Reshaping a minibinder against a ribonuclease P protein

The target was the ribonuclease P protein component from Verrucomicrobiota: MTGLRFPKSARLSRASEFQRMRREGQSFHGKFFVLSVLKNLPSPEVRVGFITSRRVGGAVARNRVRRRLREIVRATRPEIMAGTWLTLVARQAAAGATFQNLAAEWRMLAQRSTILGACS

The starting design was a 68-residue minibinder: DAAAEGLRLFEASSEPTRRNLRRNFERRMRRDGEPPDLLRAFGEFANRILTIALAAGVSPNDVEFEEA

Backbone model:
């Protein structure tokens, strides 16, 4: 368990990037989840992370919530601006949400955070 | 330094939180491999998870992290 290795790509490795996150990063709170974003990063990659509280429920419930959120984000990923790092944090209420509830909230939060760029 | 700050936050965290952060980082490494600078990578990871969990109002000892 001691050989800790990381892929060489897709890392935040600079202190300045974390300081920008604390200063420029924003959290957008919904009923079912929180959208945390950091925009205009030097790397052109779009990075997506998911955090799921154990308060959501048991393993099956947590996996279901993650799967649904992943799918919702994946469907809009081509529209997300380059250099964006976003994380969805599922709250306890997410366990009781319908897929339509989650999709609507994602759209609202993504628009409010201005991470959706035109494909133009 | 984000890695140094993350390590300070990690050291100041409760034992359940430290255990959970280590468990999540080890899971990621099993998937992705070990980074060249282990301590720096862990510090950055811890800083990210603790910062996001705090902002979202969820307990860091009680979360699972997954990167897509």
């Amino acid at each position: 368990m001691t050989g800790l290795r990381f892929p060489k790509s897709a890392r935040l490795s600079r202190a300045s990037e974390f300081q920008r996150m604390r200063r420029e990063g924003q959290s957008f709170h919904g009923k079912f989840f929180v959208l945390s974003v950091l925009k205009n990063l030097p790397s052109p990659e779009v990075r997506v992370g998911f955090i799921t509280s154990r308060r959501v429920g048991g393993a099956v419930a947590r996996n279901r919530v993650r799967r649904r959120l992943r799918e919702i984000v994946r469907a809009t990923r081509p529209e997300i601006m380059a250099g964006t790092w976003l994380t969805l944090v599922a709250r306890q209420a997410a366990a009781g949400a319908t897929f339509q509830n989650l999709a609507a909230e994602w759209r609202m939060l993504a628009q409010r955070s201005t991470i959706l760029g035109a494909c133009s | 330094d984000a890695a140094a700050e993350g390590l300070r936050l990690f050291e100041a965290s409760s034992e359940p939180t430290r255990r959970n952060l280590r468990r999540n980082f080890e899971r990621r490494m099993r998937r992705d491999g070990e980074p060249p600078d282990l301590l720096r990578a862990f510090g950055e990871f811890a800083n990210r998870i603790l910062t996001i969990a705090l902002a979202a109002g969820v307990s860091p000892n009680d979360v699972e992290f997954e990167e897509a």

The site combined an exposed strand, a largely nonpolar sheet surface and a cluster of arginines. Binder Glu64, Glu66 and Ala68 formed backbone hydrogen bonds with target Thr52, Phe50 and Val48, while the glutamate side chains reached target Arg54, Arg62, Arg66 and Arg70. The binder's third helix lay across target Val34, Ile51, Trp85, Thr87 and Val89.

All structures here were modeled, so read every effect on binding as a prediction, not a measurement. Each trial was made from, and compared with, the current lead, initially the starting design.

1. Ala2Tyr/Phe25Ser/Gly33Asp/Ala56Arg ranked far worse. The variant could not be placed reliably on the target. Binder Ala56, in the third helix, had rested against target Val34 and Val89, where a long, charged arginine probably fitted poorly. Ser25 also lacked the ring that had met target Leu4. The starting design remained the current lead.

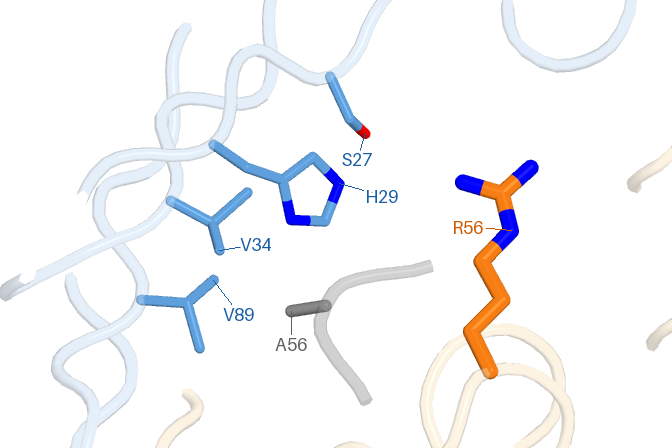
Ala56Arg laid onto the earlier pose, with the old side chain gray, the new one orange, and target Ser27, His29, Val34 and Val89 blue. These views use one predicted model apiece and draw its polar contacts as dashes; the text goes by what most predictions agree on, which may be fewer bonds.

2. With Asp32Ser/Leu38His/Glu44Arg/Ala55Leu, computed binding went down. Binder Leu38 and Ala55 had only grazed the target, and the other positions had made no lasting contact. No dependable bound arrangement emerged. The added net positive charge may have suited this arginine-rich site poorly, but the contacts did not identify a cause.

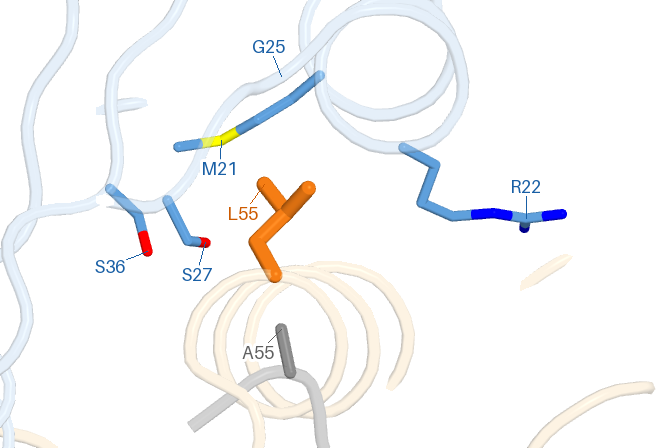
Ala55Leu with target Met21, Arg22, Ser27 and Ser36.

3. Glu26Ala/Pro35Leu/Arg48Trp ranked about the same. Binder Arg48 had leaned on target Trp85, close to the like charge of target Arg47. In a shifted pose, Trp48 lay against target Leu38 and Trp85 and hydrogen-bonded to Thr87. An aromatic ring seemed tolerable on this patch, but the set was not kept.

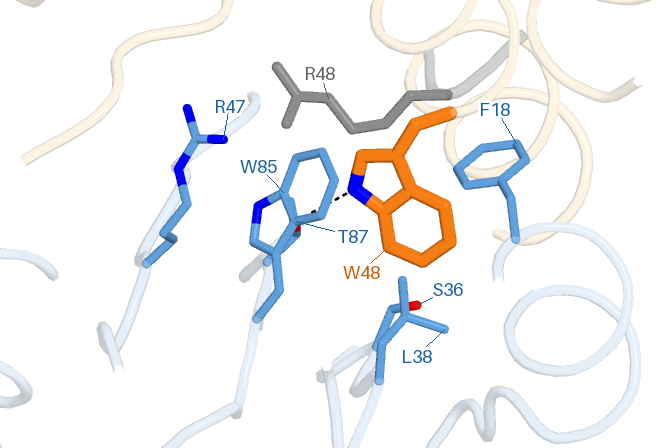
Arg48Trp with target Leu38, Arg47, Trp85 and Thr87.

4. Asp32Glu/Pro35Val/Leu38Met left computed binding essentially unchanged. The binder shifted, and position 38 lost its faint contact with target Thr2 and Leu4. None of the new side chains engaged the target steadily, and none was carried forward.

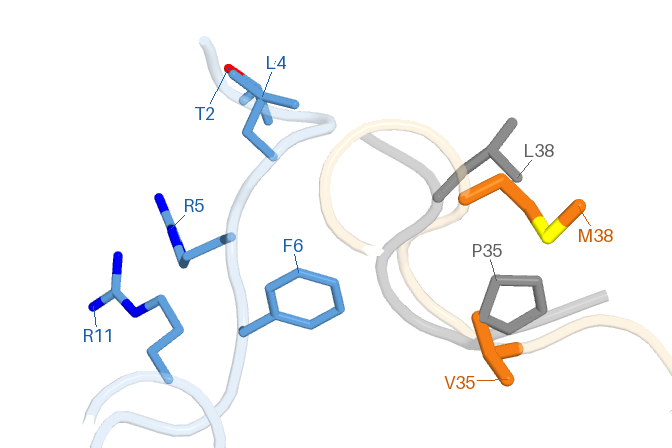
Leu38Met and Pro35Val with target Thr2, Leu4 and Phe6.

5. Ala2Val/Ile49Phe/Glu64Gln was expected to be a far weaker binder. Glu64, on the binder's strand, had formed salt bridges with target Arg54, Arg62 and Arg66. Glutamine has a similar shape but no charge, which plausibly explained the lack of a reliable complex. The bulky Phe49 might also have crowded target Ile51.

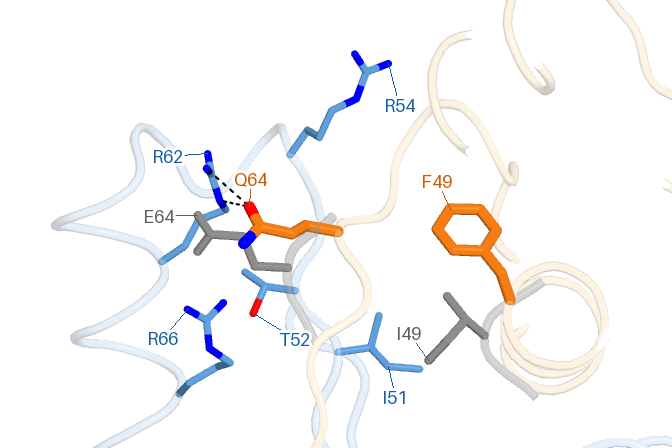
Glu64Gln and Ile49Phe with target Ile51, Arg54, Arg62 and Arg66.

6. Glu11Arg/Ile49Val/Ile52Thr ranked better and became the current lead. In the third helix, Thr52 preserved the contacts with target Ile51 and Thr87, and Val49 still brushed Ile51. Arg11, in the first helix, just reached target Phe6. The binder moved, bringing its Ala55 against target Arg22 but its Arg8 near the like-charged target Arg14. Smaller branched side chains may have let the helix settle more comfortably, although no substitution was tested alone.

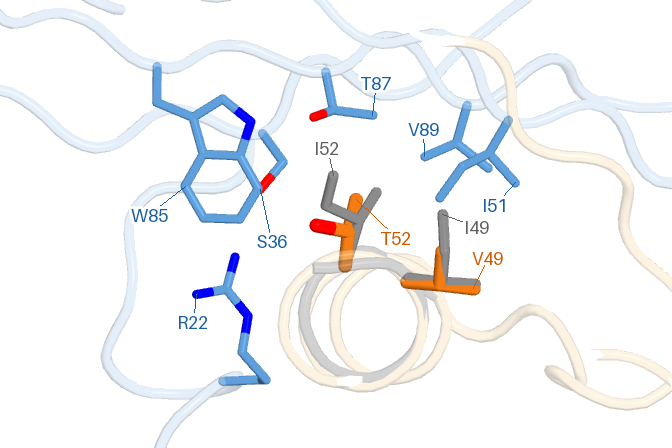
Ile52Thr and Ile49Val with target Ile51, Thr87 and Val89, the old binder laid onto the new pose.

7. Val63Gln/Glu64Asp sent computed binding sharply down. Binder Val63 had covered target Ile51, and Glu64 had paired with target Arg62 and Arg66. The variant had no trustworthy placement, perhaps because a nonpolar contact became polar just as the neighboring acid was shortened.

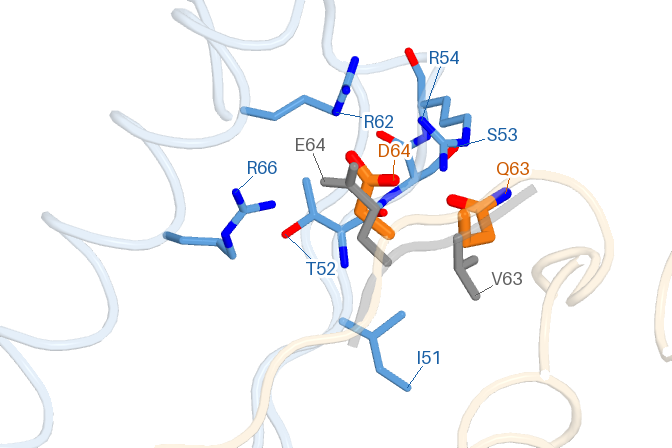
Glu64Asp and Val63Gln laid onto the earlier pose, with target Ile51, Arg62 and Arg66.

8. Leu9His/Ala55Met ranked lower. Binder His9 still met target Phe18, as leucine had, but Met55 gave up alanine's contact with target Arg22 and only skimmed Ser27 and Ser36. Binder Thr51 gained contact with target Met21, while binder Asp62 lost its backbone hydrogen bond to target Arg54. The longer side chain at 55 may have disturbed the seating of the third helix.

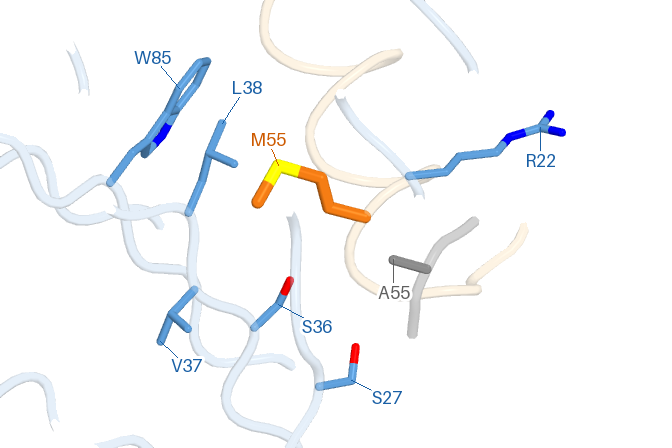
Ala55Met with target Arg22, Ser27 and Ser36.

9. Leu39Glu/Asn61Asp sent computed binding sharply up, and both substitutions were carried forward. Neither position, in the third helix and the following loop, touched the target steadily before or after. The pose changed, however: binder Arg28 and Asp32 reached target Arg47, and binder Arg8 and Arg48 no longer sat close to like charges. Binder Leu9 also left target Phe18. The extra negative charge probably complemented the basic target, an indirect effect that local contacts could not confirm.

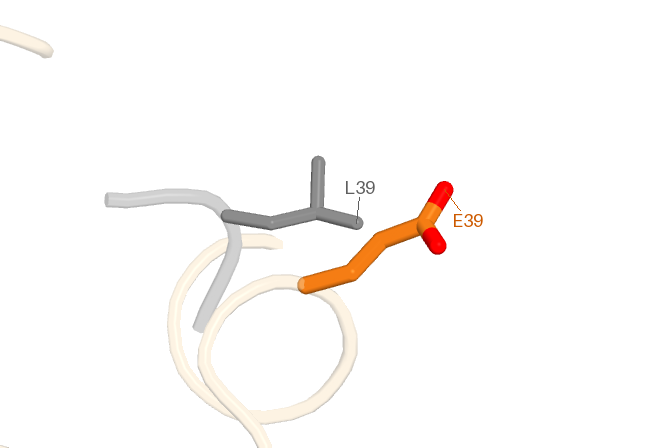
Leu39Glu, with no target residue near enough to be drawn.

10. Arg28Ser/Asp62Leu/Val63Ile/Glu66Asp ranked far lower. Binder Asp66 kept the backbone bond to target Phe50 but lost glutamate's salt bridges to target Arg66 and Arg70, suggesting that the shorter acid lacked reach. As the binder shifted, its positions 28 and 32 also let go of target Arg47. Closer contact between Ile63 and target Ile51, and a backbone bond from Leu62 to target Arg54, did not compensate.

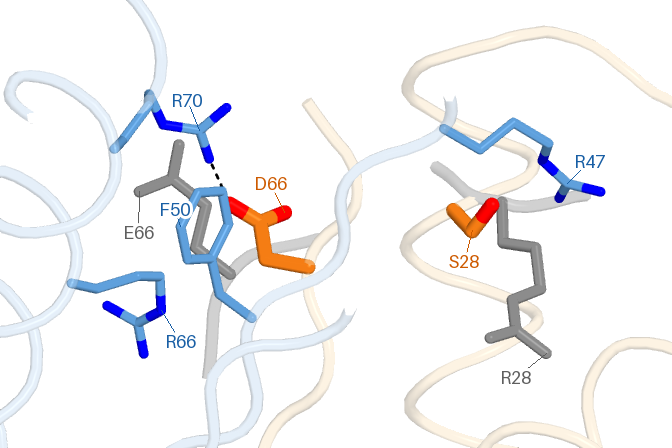
Glu66Asp and Arg28Ser with target Arg47, Phe50, Arg66 and Arg70.

11. Asn24Ala/Asp32Lys/Leu38Pro/Pro60Lys was expected to be a stronger binder and became the current lead. Asp32, in the second helix, had paired with target Arg47 while sitting near the like-charged target Glu45. Lys32 formed a salt bridge with Glu45 instead. Binder Arg28 joined that pairing, and binder Phe45 settled against target Trp85, though binder Glu67 now lay near Glu45. The charge reversal offered the most direct explanation, but the other substitutions, which made no steady contact, could have affected the binder's shape.

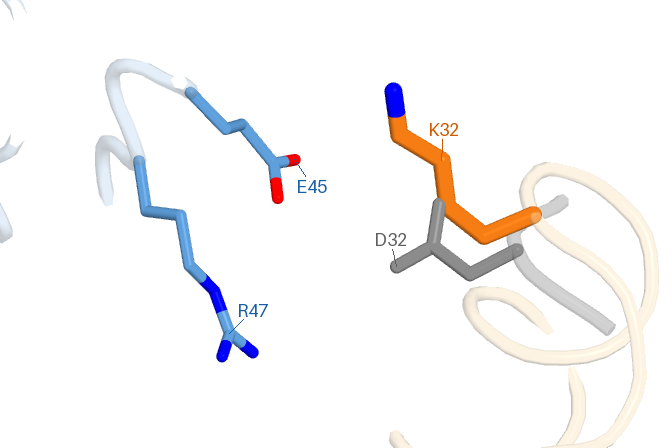
Asp32Lys with target Glu45 and Arg47.

12. For Arg48Lys/Val58Ser/Asp62Leu/Glu66Asp, computed binding went down steeply. Binder Arg48 had by now been hydrogen-bonding to target Ser36 and the backbone of Arg23 and Glu24. Lysine stayed against target Leu38 and Trp85 but lost those bonds, plausibly because it lacks arginine's broad, forked tip. In the shifted pose, Ser58 made only glancing contacts, Leu62 lost the hydrogen bond to target Arg54, and Asp66 bridged to target Arg70 but no longer to Arg66.

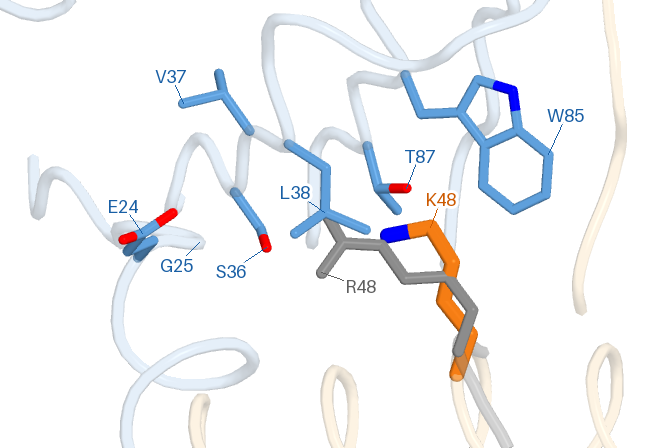
Arg48Lys with target Glu24, Ser36, Leu38 and Trp85.

13. Val58Tyr/Asp62Gln ranked far worse. Both positions lay in the loop before the binder's strand. Tyr58 added contacts with target Arg55 and Val89 and a hydrogen bond to the backbone of target Ala90. Gln62, however, lost aspartate's bond to the target Arg54 backbone and hardly reached the surface. The binder moved, so the ring's new contacts may have come at the expense of the loop's fit.

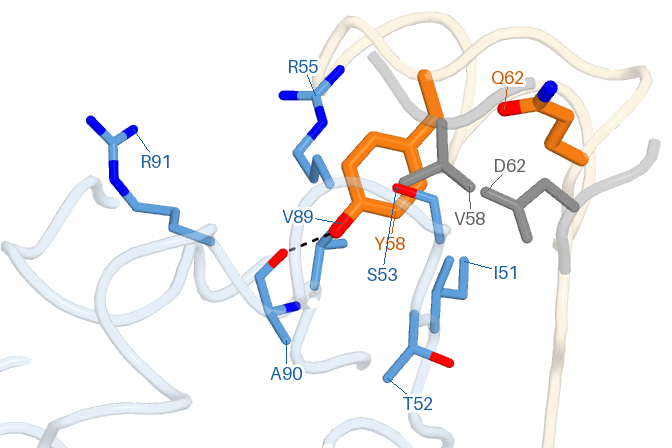
Val58Tyr and Asp62Gln with target Ser53, Arg55, Val89 and Ala90.

14. Glu64Tyr/Phe65Ile/Glu67Gln was expected to be a much weaker binder. It removed the strand charges that had paired with target Arg62, Arg66 and Arg47, along with the ring that had covered target Gly49 and Ile51. No convincing complex was modeled, which suggested that backbone pairing needed side-chain support.

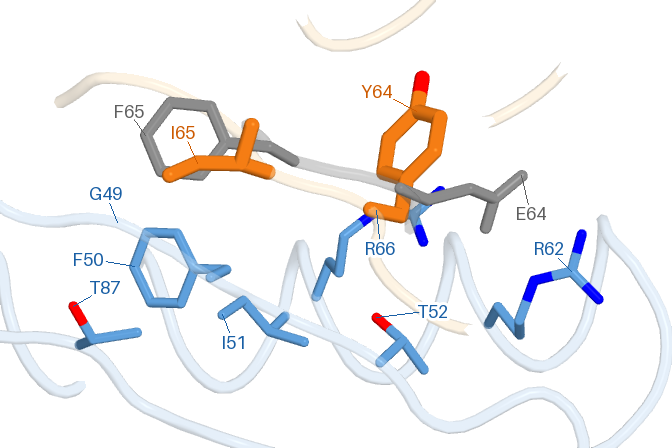
Glu64Tyr and Phe65Ile with target Gly49, Ile51, Arg62 and Arg66.

15. Glu5Ala/Ala53Lys/Ala56Glu/Glu64Gly ranked far lower. Its position on the target was uncertain, and several causes were plausible. Binder Glu5 had paired with target Arg23, and Glu64 with target Arg62 and Arg66. Glycine could also have loosened the strand, while large charged residues replaced alanines that had faced the target's nonpolar Ile51, Val34 and Val89.

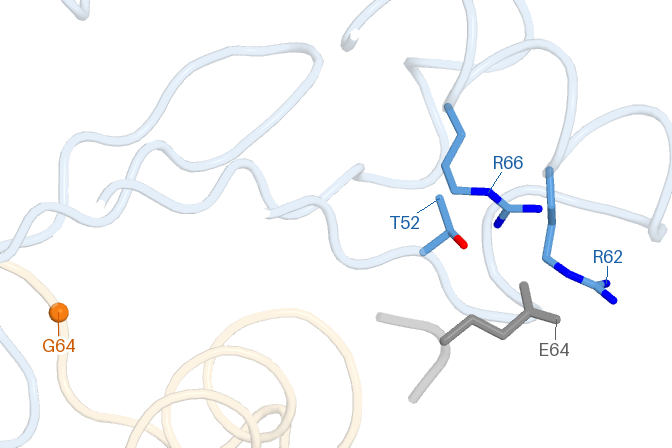
Glu64Gly laid onto the earlier pose, with target Thr52, Arg62 and Arg66.

16. With Glu5Gln/Arg48Glu/Val58Glu/Ala68Ile, computed binding went down. In a shifted pose, binder Glu58 gained a salt bridge to target Arg55, and the terminal Ile68 added contacts with target Phe50 and Arg77. Against that, Gln5 lost the salt bridge to target Arg23, Glu48 lost arginine's hydrogen bonds, and binder Arg28 and Phe45 parted from target Glu45 and Trp85. These losses apparently outweighed the gains.

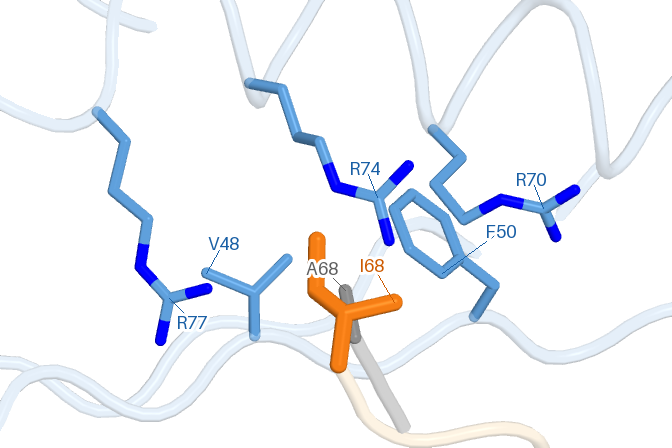
Ala68Ile with target Val48, Phe50, Arg70 and Arg77.

17. Ala53Leu/Glu64Gln/Glu66Asp ranked much worse. Of the binder acids facing target Arg62, Arg66 and Arg70, one was neutralized and the other shortened, and no reliable binding mode remained. Poorer charge pairing was a likely cause, although Leu53 also added bulk near target Ile51.

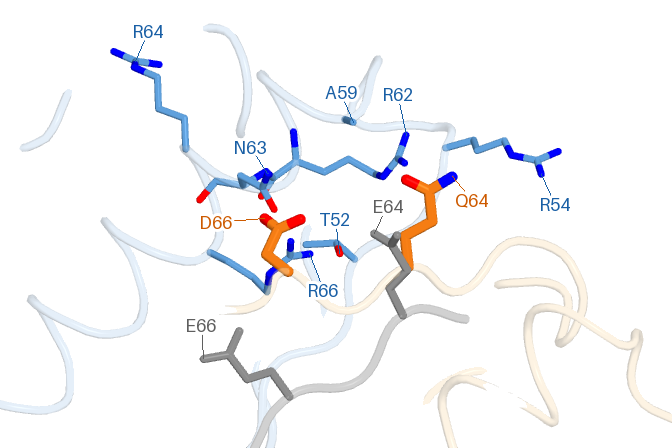
Glu66Asp and Glu64Gln laid onto the earlier pose, with target Thr52, Arg62 and Arg66.

18. Lys32Phe/Ala53Leu/Glu64Gln drove computed binding far down. Binder Glu66 was intact this time, yet the variant again could not be placed with confidence. Phe32 could not form a salt bridge with target Glu45, nor could Gln64 with target Arg62 and Arg66. Any cost of Leu53 remained entangled with these losses.

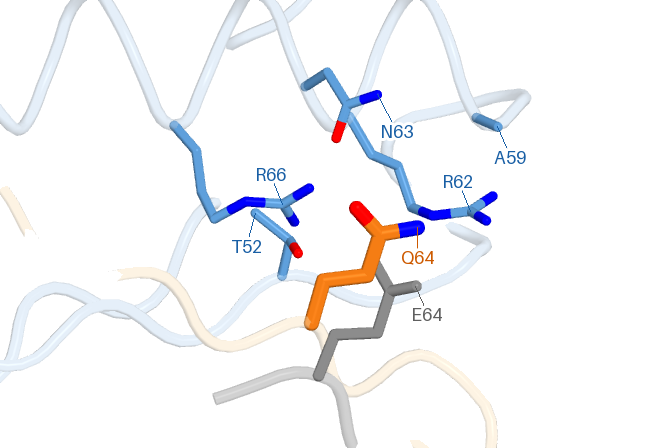
Glu64Gln laid onto the earlier pose, with target Thr52, Arg62 and Arg66.

19. Glu64Asp/Ala68Glu ranked lower. Binder Asp64 retained the backbone pairing and the salt bridges to target Arg62 and Arg66, but lost the additional hydrogen bond to Thr52 and the close packing against Arg62. Glu68 gained salt bridges to target Arg70 and Arg74, while binder Arg28 and Phe45 lost contacts elsewhere. Added charge pairing was evidently insufficient, perhaps because the overall fit suffered.

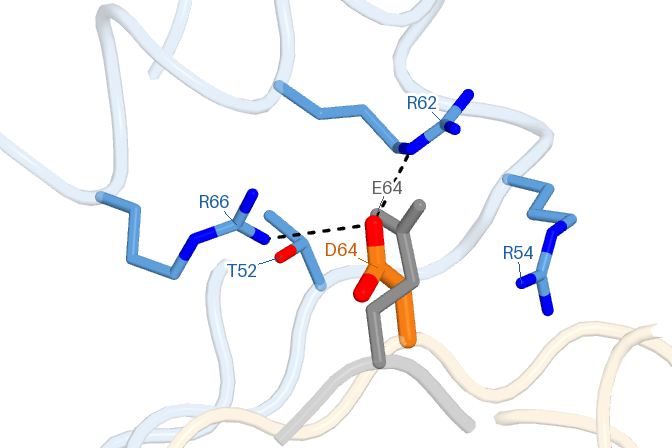
Glu64Asp with target Thr52, Arg54, Arg62 and Arg66.

The best design was the one from trial 11, which combined Glu11Arg/Ile49Val/Ile52Thr, Leu39Glu/Asn61Asp and Asn24Ala/Asp32Lys/Leu38Pro/Pro60Lys. It ranked far better than the start, and its interface was predicted with confidence.

Its sequence was: DAAAEGLRLFRASSEPTRRNLRRAFERRMRRKGEPPDPERAFGEFANRVLTTALAAGVSKDDVEFEEA

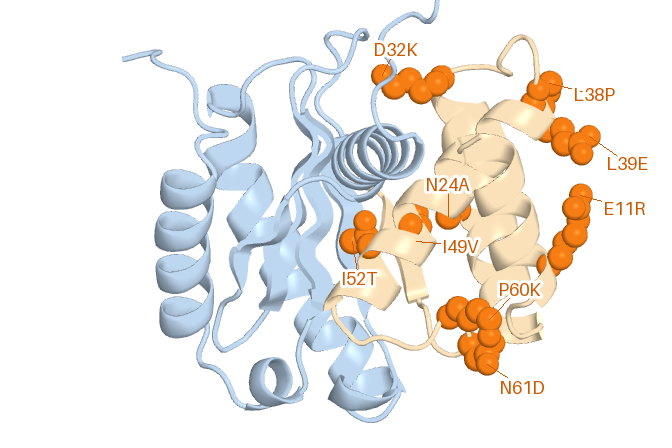
The whole final complex, with the target pale blue, the binder pale orange and the side chains that differ from the start as orange spheres.

The predictions favored a binder strand paired with target Val48, Phe50 and Thr52. It carried glutamates at 64 and 66 for target Arg62, Arg66 and Arg70, a phenylalanine at 65 over Gly49 and Ile51, and a glutamate at 67 for Arg47. In the preceding loop, the preferred residues were a compact Val58 against target Ser53 and an Asp62 bonded to the backbone of target Arg54.

Along the third helix, they favored modest side chains, Val49, Thr52 and Ala56, over the target's sheet, with Phe45 against target Trp85. Arg48 supplied both packing and hydrogen bonds, although tryptophan was tolerated in the starting design. Charge worked best when matched to its surroundings: binder Glu5 near target Arg23, binder Arg28 and Lys32 near target Glu45, and acids at 39 and 61 outside the direct interface.

The predictions argued against neutralizing Glu64, shortening Glu64 or Glu66, replacing Val58 or Asp62, and putting large side chains at binder positions 53, 55 or 56. Because substitutions always came in groups, these cautions rested on recurring patterns rather than isolated effects.